The target was the flagellar operon protein from Bacillaceae, possibly a single domain of it.

Target sequence: METKIHQYHHPVLPNQQRSQPNVKGNIGFQETLQKVQELQITKHAKERMAQRDINIDENDWNKINTKVSEASKKGVTDSLVLMDQYALIVSNKNKMVVTAMDRTEASSKIFTNINGTILID

Starting binder, an 88-residue minibinder: SSPEEREAREERIEARYMREASRISRRLLAAKRSGAPAGPGEGPVTEASLERIFNRFVARAQRELPRLDASSDLVLTFASNLLQILAQ

All structures and binding effects described here were computed, and none is an experimental observation.

In trial 1, adding V75->R to the binder was predicted to make binding weaker. The replacement put a long, positively charged side chain in place of a small hydrophobic one in binder helix 3. Neither the starting design nor the variant could be placed reliably on the target, so no contact accounted for the difference. The starting sequence remained the working design.

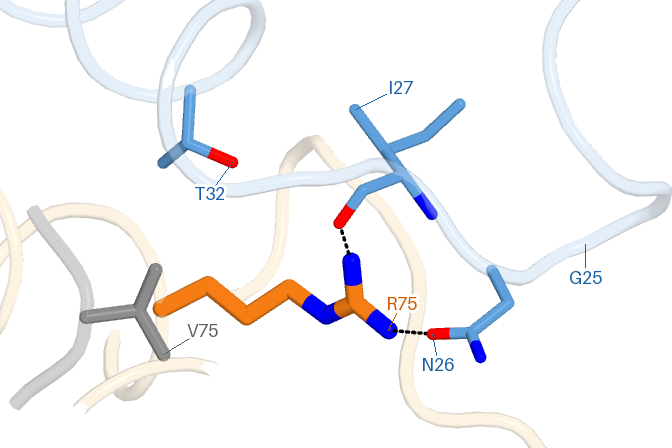
V75->R near target G25, N26, I27 and T32, with the old side chain in gray, the new one in orange and target residues in blue. Each close-up shows one of several predicted models, with close polar atoms joined by dashes; only those that persist from model to model count as bonds in the text.

In trial 2, L50->A gave a binder that was likely on par with the working design. Shortening this helix 2 side chain to a methyl group removed hydrophobic bulk, but the binding mode was uncertain both before and after, and the comparison said little about the role of the position. L50 was retained.

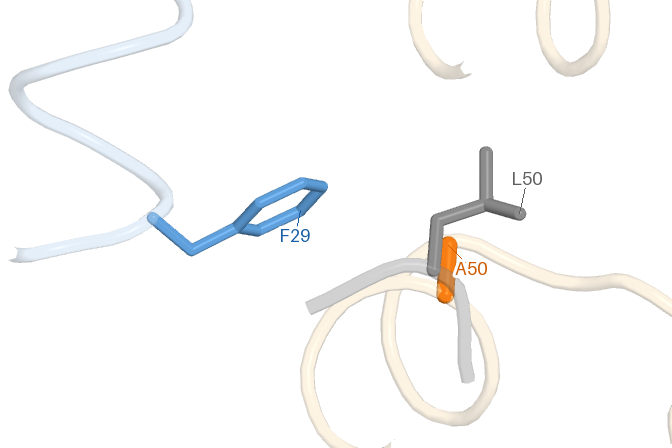
L50->A beside target F29.

In trial 3, the predicted effect of E51->F was to weaken binding. An acidic residue in binder helix 2 became a large aromatic one, yet the added hydrophobic surface did not give the complex a well-defined arrangement. With no dependable contacts to compare, the cause remained unclear, and the replacement was dropped.

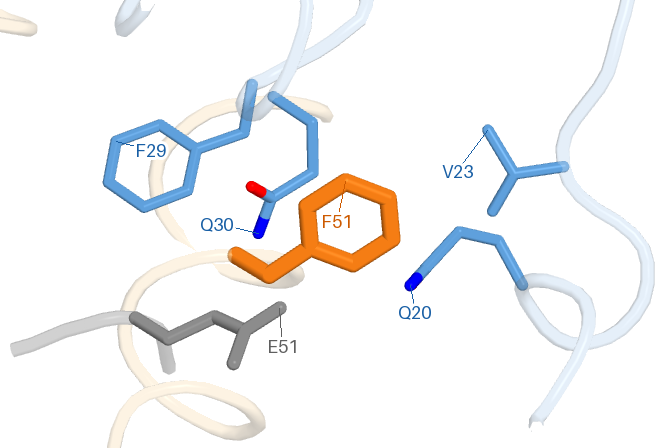
E51->F with target Q20, V23, F29 and Q30.

In trial 4, relative to the working design, L82->F strengthened the modelled association with the target. Whereas the leucine version had no settled binding mode, the variant adopted one in which F82, in binder helix 3, rested against target F29. Phenylalanine offers a broad, flat, nonpolar face to another aromatic ring, and this pairing probably helped to fix the binder in place. The variant became the working design.

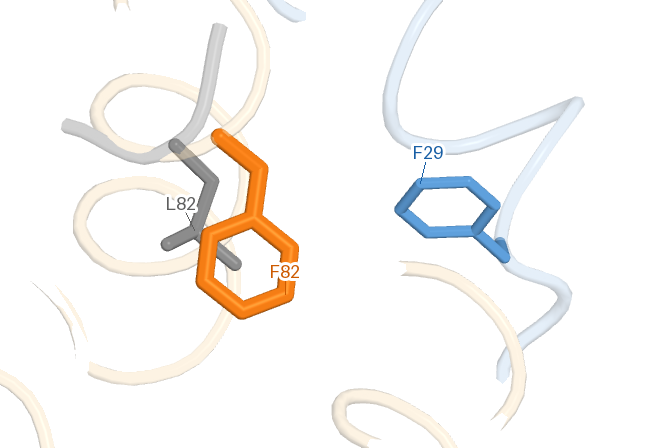
L82->F next to target F29.

In trial 5, A70->E appeared to have no effect on predicted binding. In this binder loop, alanine and glutamate alike only grazed target I27 and K35, and the new carboxylate formed no salt bridge with the lysine. Elsewhere, binder D73 lost its hydrogen bond to the backbone of target K43, without evident net cost. Position 70 seemed peripheral enough to tolerate a charge, and the alanine was kept.

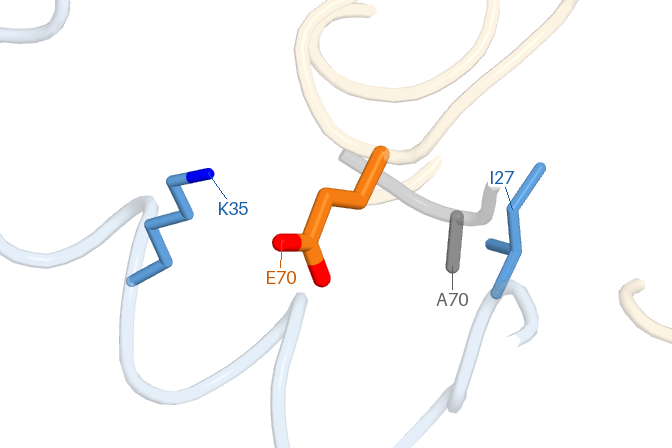
A70->E with target I27 and K35.

In trial 6, following Q84->L, computed binding to the target was reduced. Q84, in binder helix 3, had formed a hydrogen bond to the backbone of target K93, which lies in a loop. Leucine is similar in size but has no polar group with which to make that bond, and the variant no longer took up a reliable position on the target. The glutamine amide probably helped to hold this part of the helix in register, and it stayed in the working design.

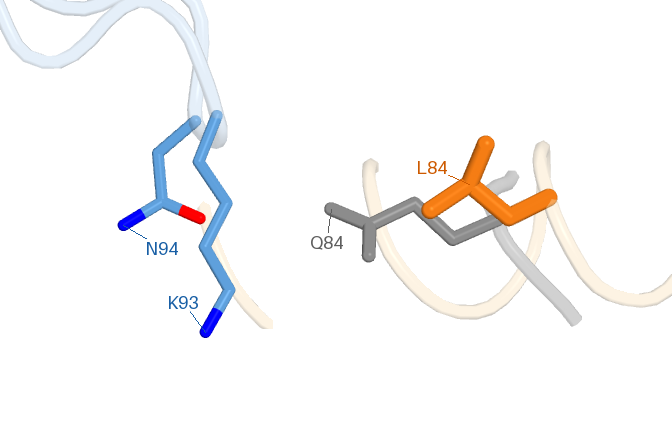
Q84->L near target K93 and N94.

In trial 7, adding Q62->A to the binder was expected to make binding tighter. The glutamine, in binder helix 2, had only brushed target G25 and I27, and the alanine made no persistent contact with the target, so no new interaction explained the gain. Alanine may have stabilized the helix, or removed a flexible polar group that contributed little at the edge of the interface. Q62->A was carried forward alongside L82->F.

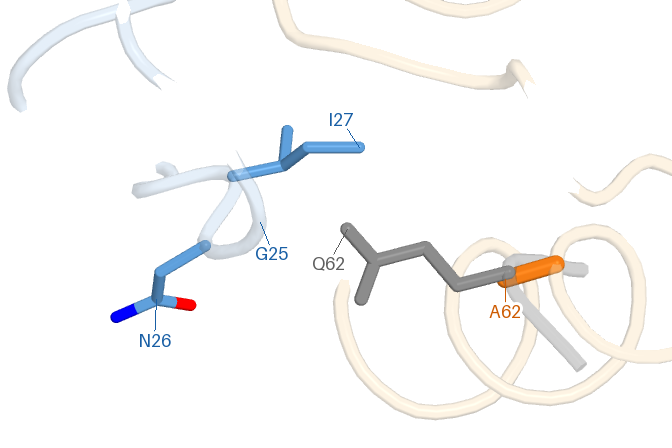
Q62->A with target G25, N26 and I27.

In trial 8, F54->H gave what was likely a much poorer binder than the working design. F54, in binder helix 2, had lain against both I27 and F29 of the target, and with histidine the model found no convincing binding mode. Histidine retains a flat ring, but one that is smaller and considerably more polar. These hydrophobic target residues therefore seemed to need a nonpolar partner, with ring shape alone being insufficient. The replacement was not kept.

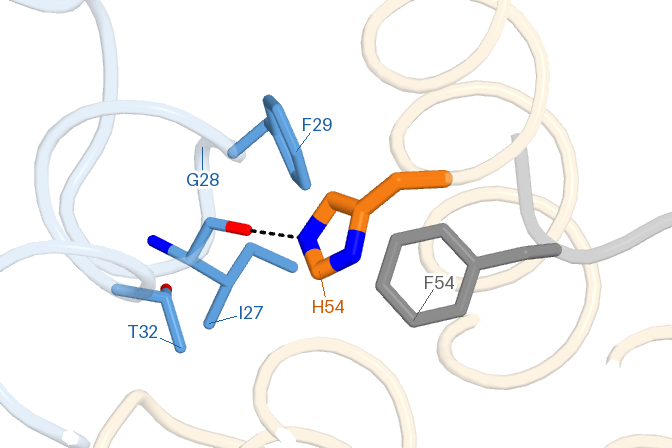
F54->H with target I27, G28, F29 and T32.

In trial 9, the predicted effect of F82->L was to weaken binding. This restored the original leucine, now in the presence of A62. Like phenylalanine, it made contact with target F29, but the neighboring binder residue L83 lost its packing against target V36. The result agreed with trial 4 and suggested that the ring at position 82 also helped to seat the adjacent part of helix 3. F82 was retained.

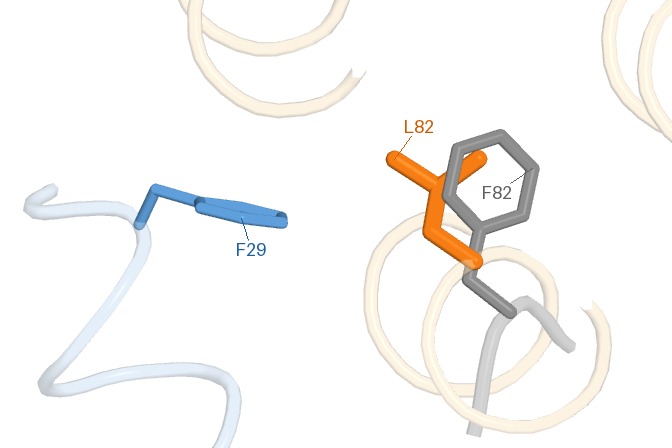
F82->L beside target F29.

In trial 10, relative to the working design, L76->F greatly weakened the modelled association. L76, in binder helix 3, had nestled against K35 and V36 of a target helix and M96 of a target strand. The phenylalanine variant could not be positioned with any certainty. Since both side chains are hydrophobic, shape was the likelier cause: a larger, rigid ring may not have fitted the space that suited branched leucine. The working design was unchanged.

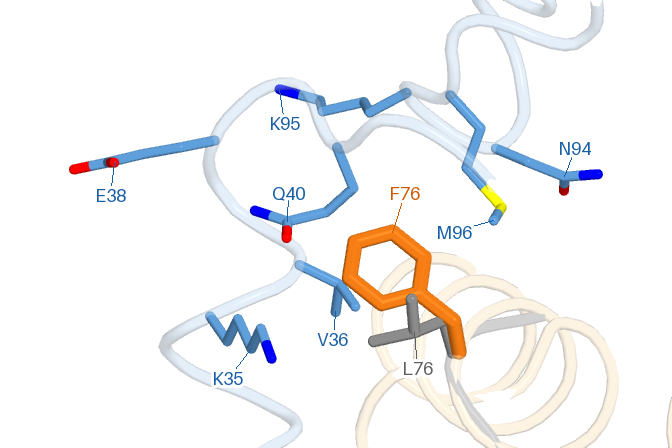
L76->F, laid onto the earlier design's pose, with target K35, V36, Q40 and M96 among the residues drawn.

In trial 11, F82->Y appeared to impair predicted binding severely. Tyrosine differs from phenylalanine only by a hydroxyl at the tip of the ring, yet the defined complex in which binder F82 met target F29 gave way to an uncertain one. The hydroxyl may have been too long for the site, or may have been forced into nonpolar surroundings without a hydrogen-bonding partner. The replacement was discarded.

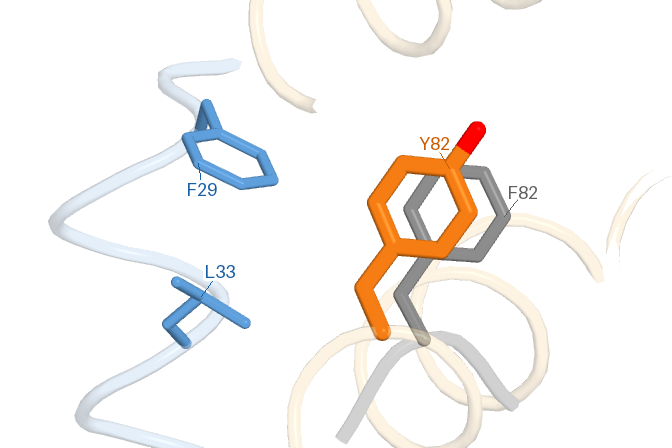
F82->Y with target F29 and L33.

In trial 12, following L50->K, computed binding was sharply reduced. Binder L50 had made only glancing contact with target F29, so the loss of that contact hardly explained why the variant lacked a stable placement. Alanine had been tolerated here in trial 2, although in a design whose binding mode was itself uncertain. Together, the results suggested that the harm came from introducing a long, charged side chain, either beside the hydrophobic interface or among the binder's own helices. L50 stayed.

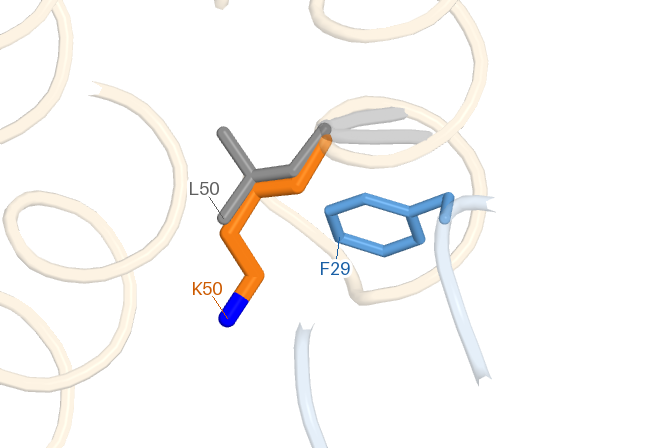
L50->K, laid onto the earlier design's pose, beside target F29.

In trial 13, adding F82->T to the binder was predicted to make binding weaker. Threonine still lay against target F29 and also met target L33, while binder E47 gained a contact with F29. These additional contacts did not make up for the ring. A small, partly polar side chain presumably covered the hydrophobic surface less effectively, even though it touched more residues, and F82 was again retained.

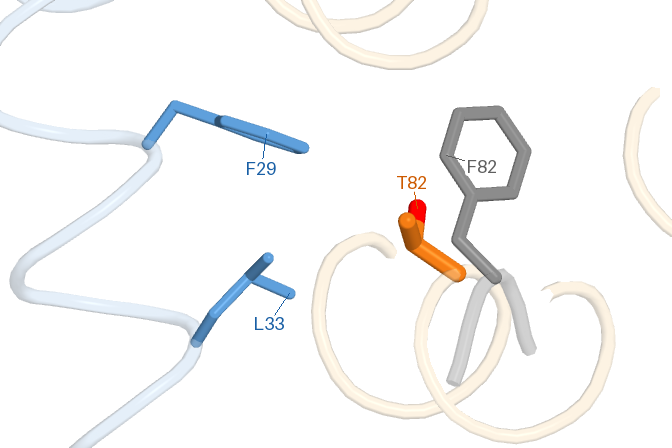
F82->T with target F29 and L33.

In trial 14, L86->F yielded a likely poorer binder than the working design. The leucine, near the end of binder helix 3, had only skimmed target L33, whereas phenylalanine pressed against both F29 and L33. The contacts alone did not explain the decline. One possibility was that another ring crowded the region where binder F54 and F82 already met target F29. The replacement was not adopted.

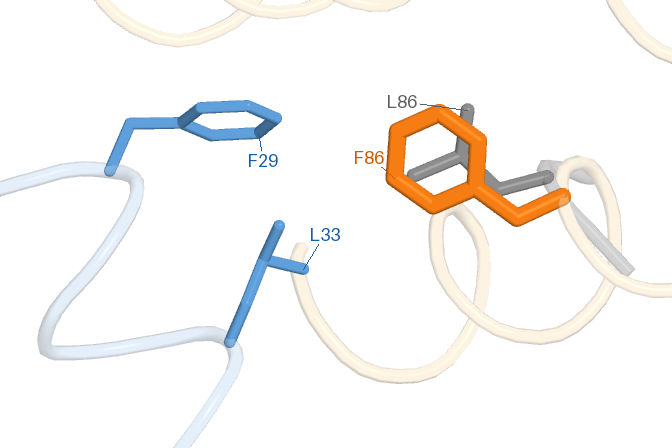
L86->F near target F29 and L33.

In trial 15, the modelled effect of L83->T was to weaken binding. L83, in binder helix 3, had fitted against L33, V36 and Q37 along one face of the target helix, and the shorter threonine reached them only marginally. The hydrogen bond from binder D73 to the backbone of target K43 was also lost. Because that bond had disappeared without a net penalty in trial 5, the poorer hydrophobic packing was the more plausible cause. L83 was kept.

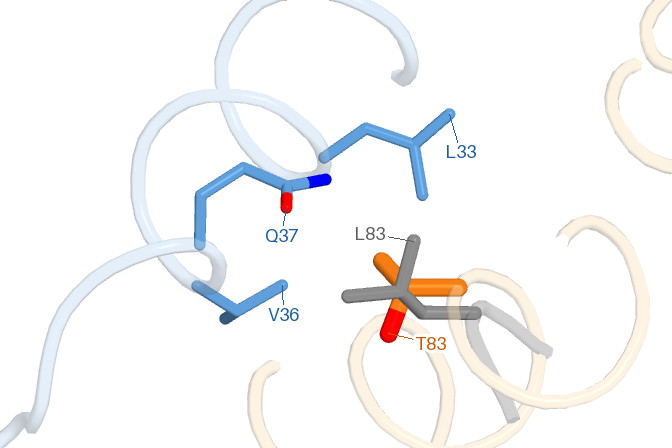
L83->T with target L33, V36 and Q37.

In trial 16, relative to the working design, F82->W markedly weakened the predicted association. The contact between binder F82 and target F29 was replaced by no dependable binding mode, probably because the bicyclic side chain was too large. The smaller leucine and threonine had lowered predicted binding but preserved a defined complex in this background, whereas the larger tyrosine and tryptophan had not. The site thus seemed to tolerate underfilling better than overfilling, and phenylalanine remained.

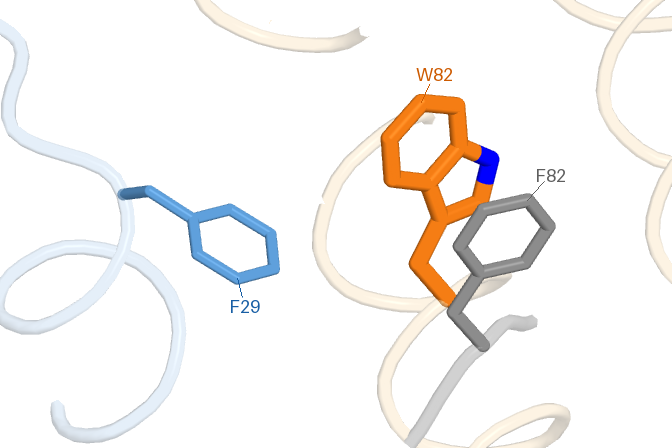
F82->W beside target F29.

In trial 17, T77->V appeared to improve predicted binding greatly. T77, in binder helix 3, had been in only slight contact with target N94 and M96, and valine settled firmly against both. The two side chains have nearly the same shape, with a methyl group in valine taking the place of the threonine hydroxyl. The gain therefore probably came from presenting a wholly nonpolar surface to the methionine without adding bulk. The replacement was carried forward.

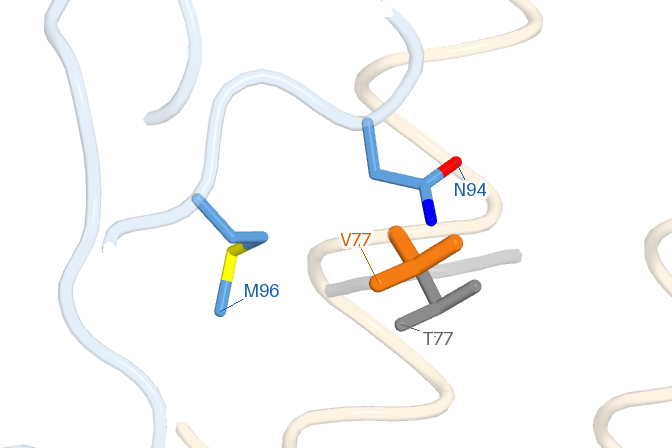
T77->V with target N94 and M96.

The best design overall combined Q62->A, T77->V and L82->F. It was predicted to bind far better than the starting design, and its interface was modelled with confidence.

Final binder sequence: SSPEEREAREERIEARYMREASRISRRLLAAKRSGAPAGPGEGPVTEASLERIFNRFVARAARELPRLDASSDLVLVFASNFLQILAQ

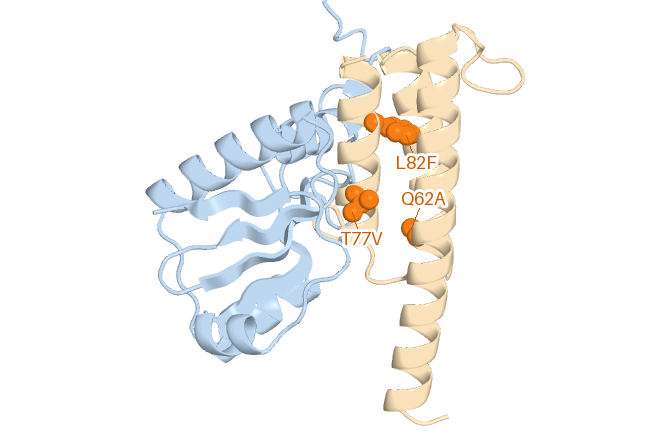
The whole final complex, with the target in pale blue, the binder in pale orange and the side chains that differ from the start as orange spheres.

Taken together, the predictions favored a closely fitted hydrophobic surface on binder helices 2 and 3. Target I27 and F29 were covered by binder F54, with V58, L68 and V75 also meeting I27, and E51 and F82 meeting F29. Phenylalanine was preferred to histidine at position 54 and to every alternative tried at 82. Further along the target, aliphatic side chains were favored: binder L83 against L33, V36 and Q37, L76 against K35, V36, Q40 and M96, and V77 against N94 and M96. The small binder residues A79 and S80, which were not varied, lay against target V36.

Polar contacts supplemented this surface. Binder Q84 and S80 formed hydrogen bonds to the backbone of target K93 and N94, respectively, binder D73 to the backbone of target K43, and binder E47 to target Q30. Of these binder residues only Q84 was tested, and the predictions favored keeping its amide. At the margin, they preferred alanine to glutamine at position 62. Binder R26 remained close to the like charge of target K93, a possible repulsion that was not examined.

The predictions disfavored positive charge at binder positions 50 and 75, small polar side chains at 77, 82 and 83, anything larger than phenylalanine at 82, and new aromatic rings at 51, 76 and 86. Overall, they favored nonpolar side chains matched to the space available over added bulk or a greater number of contacts.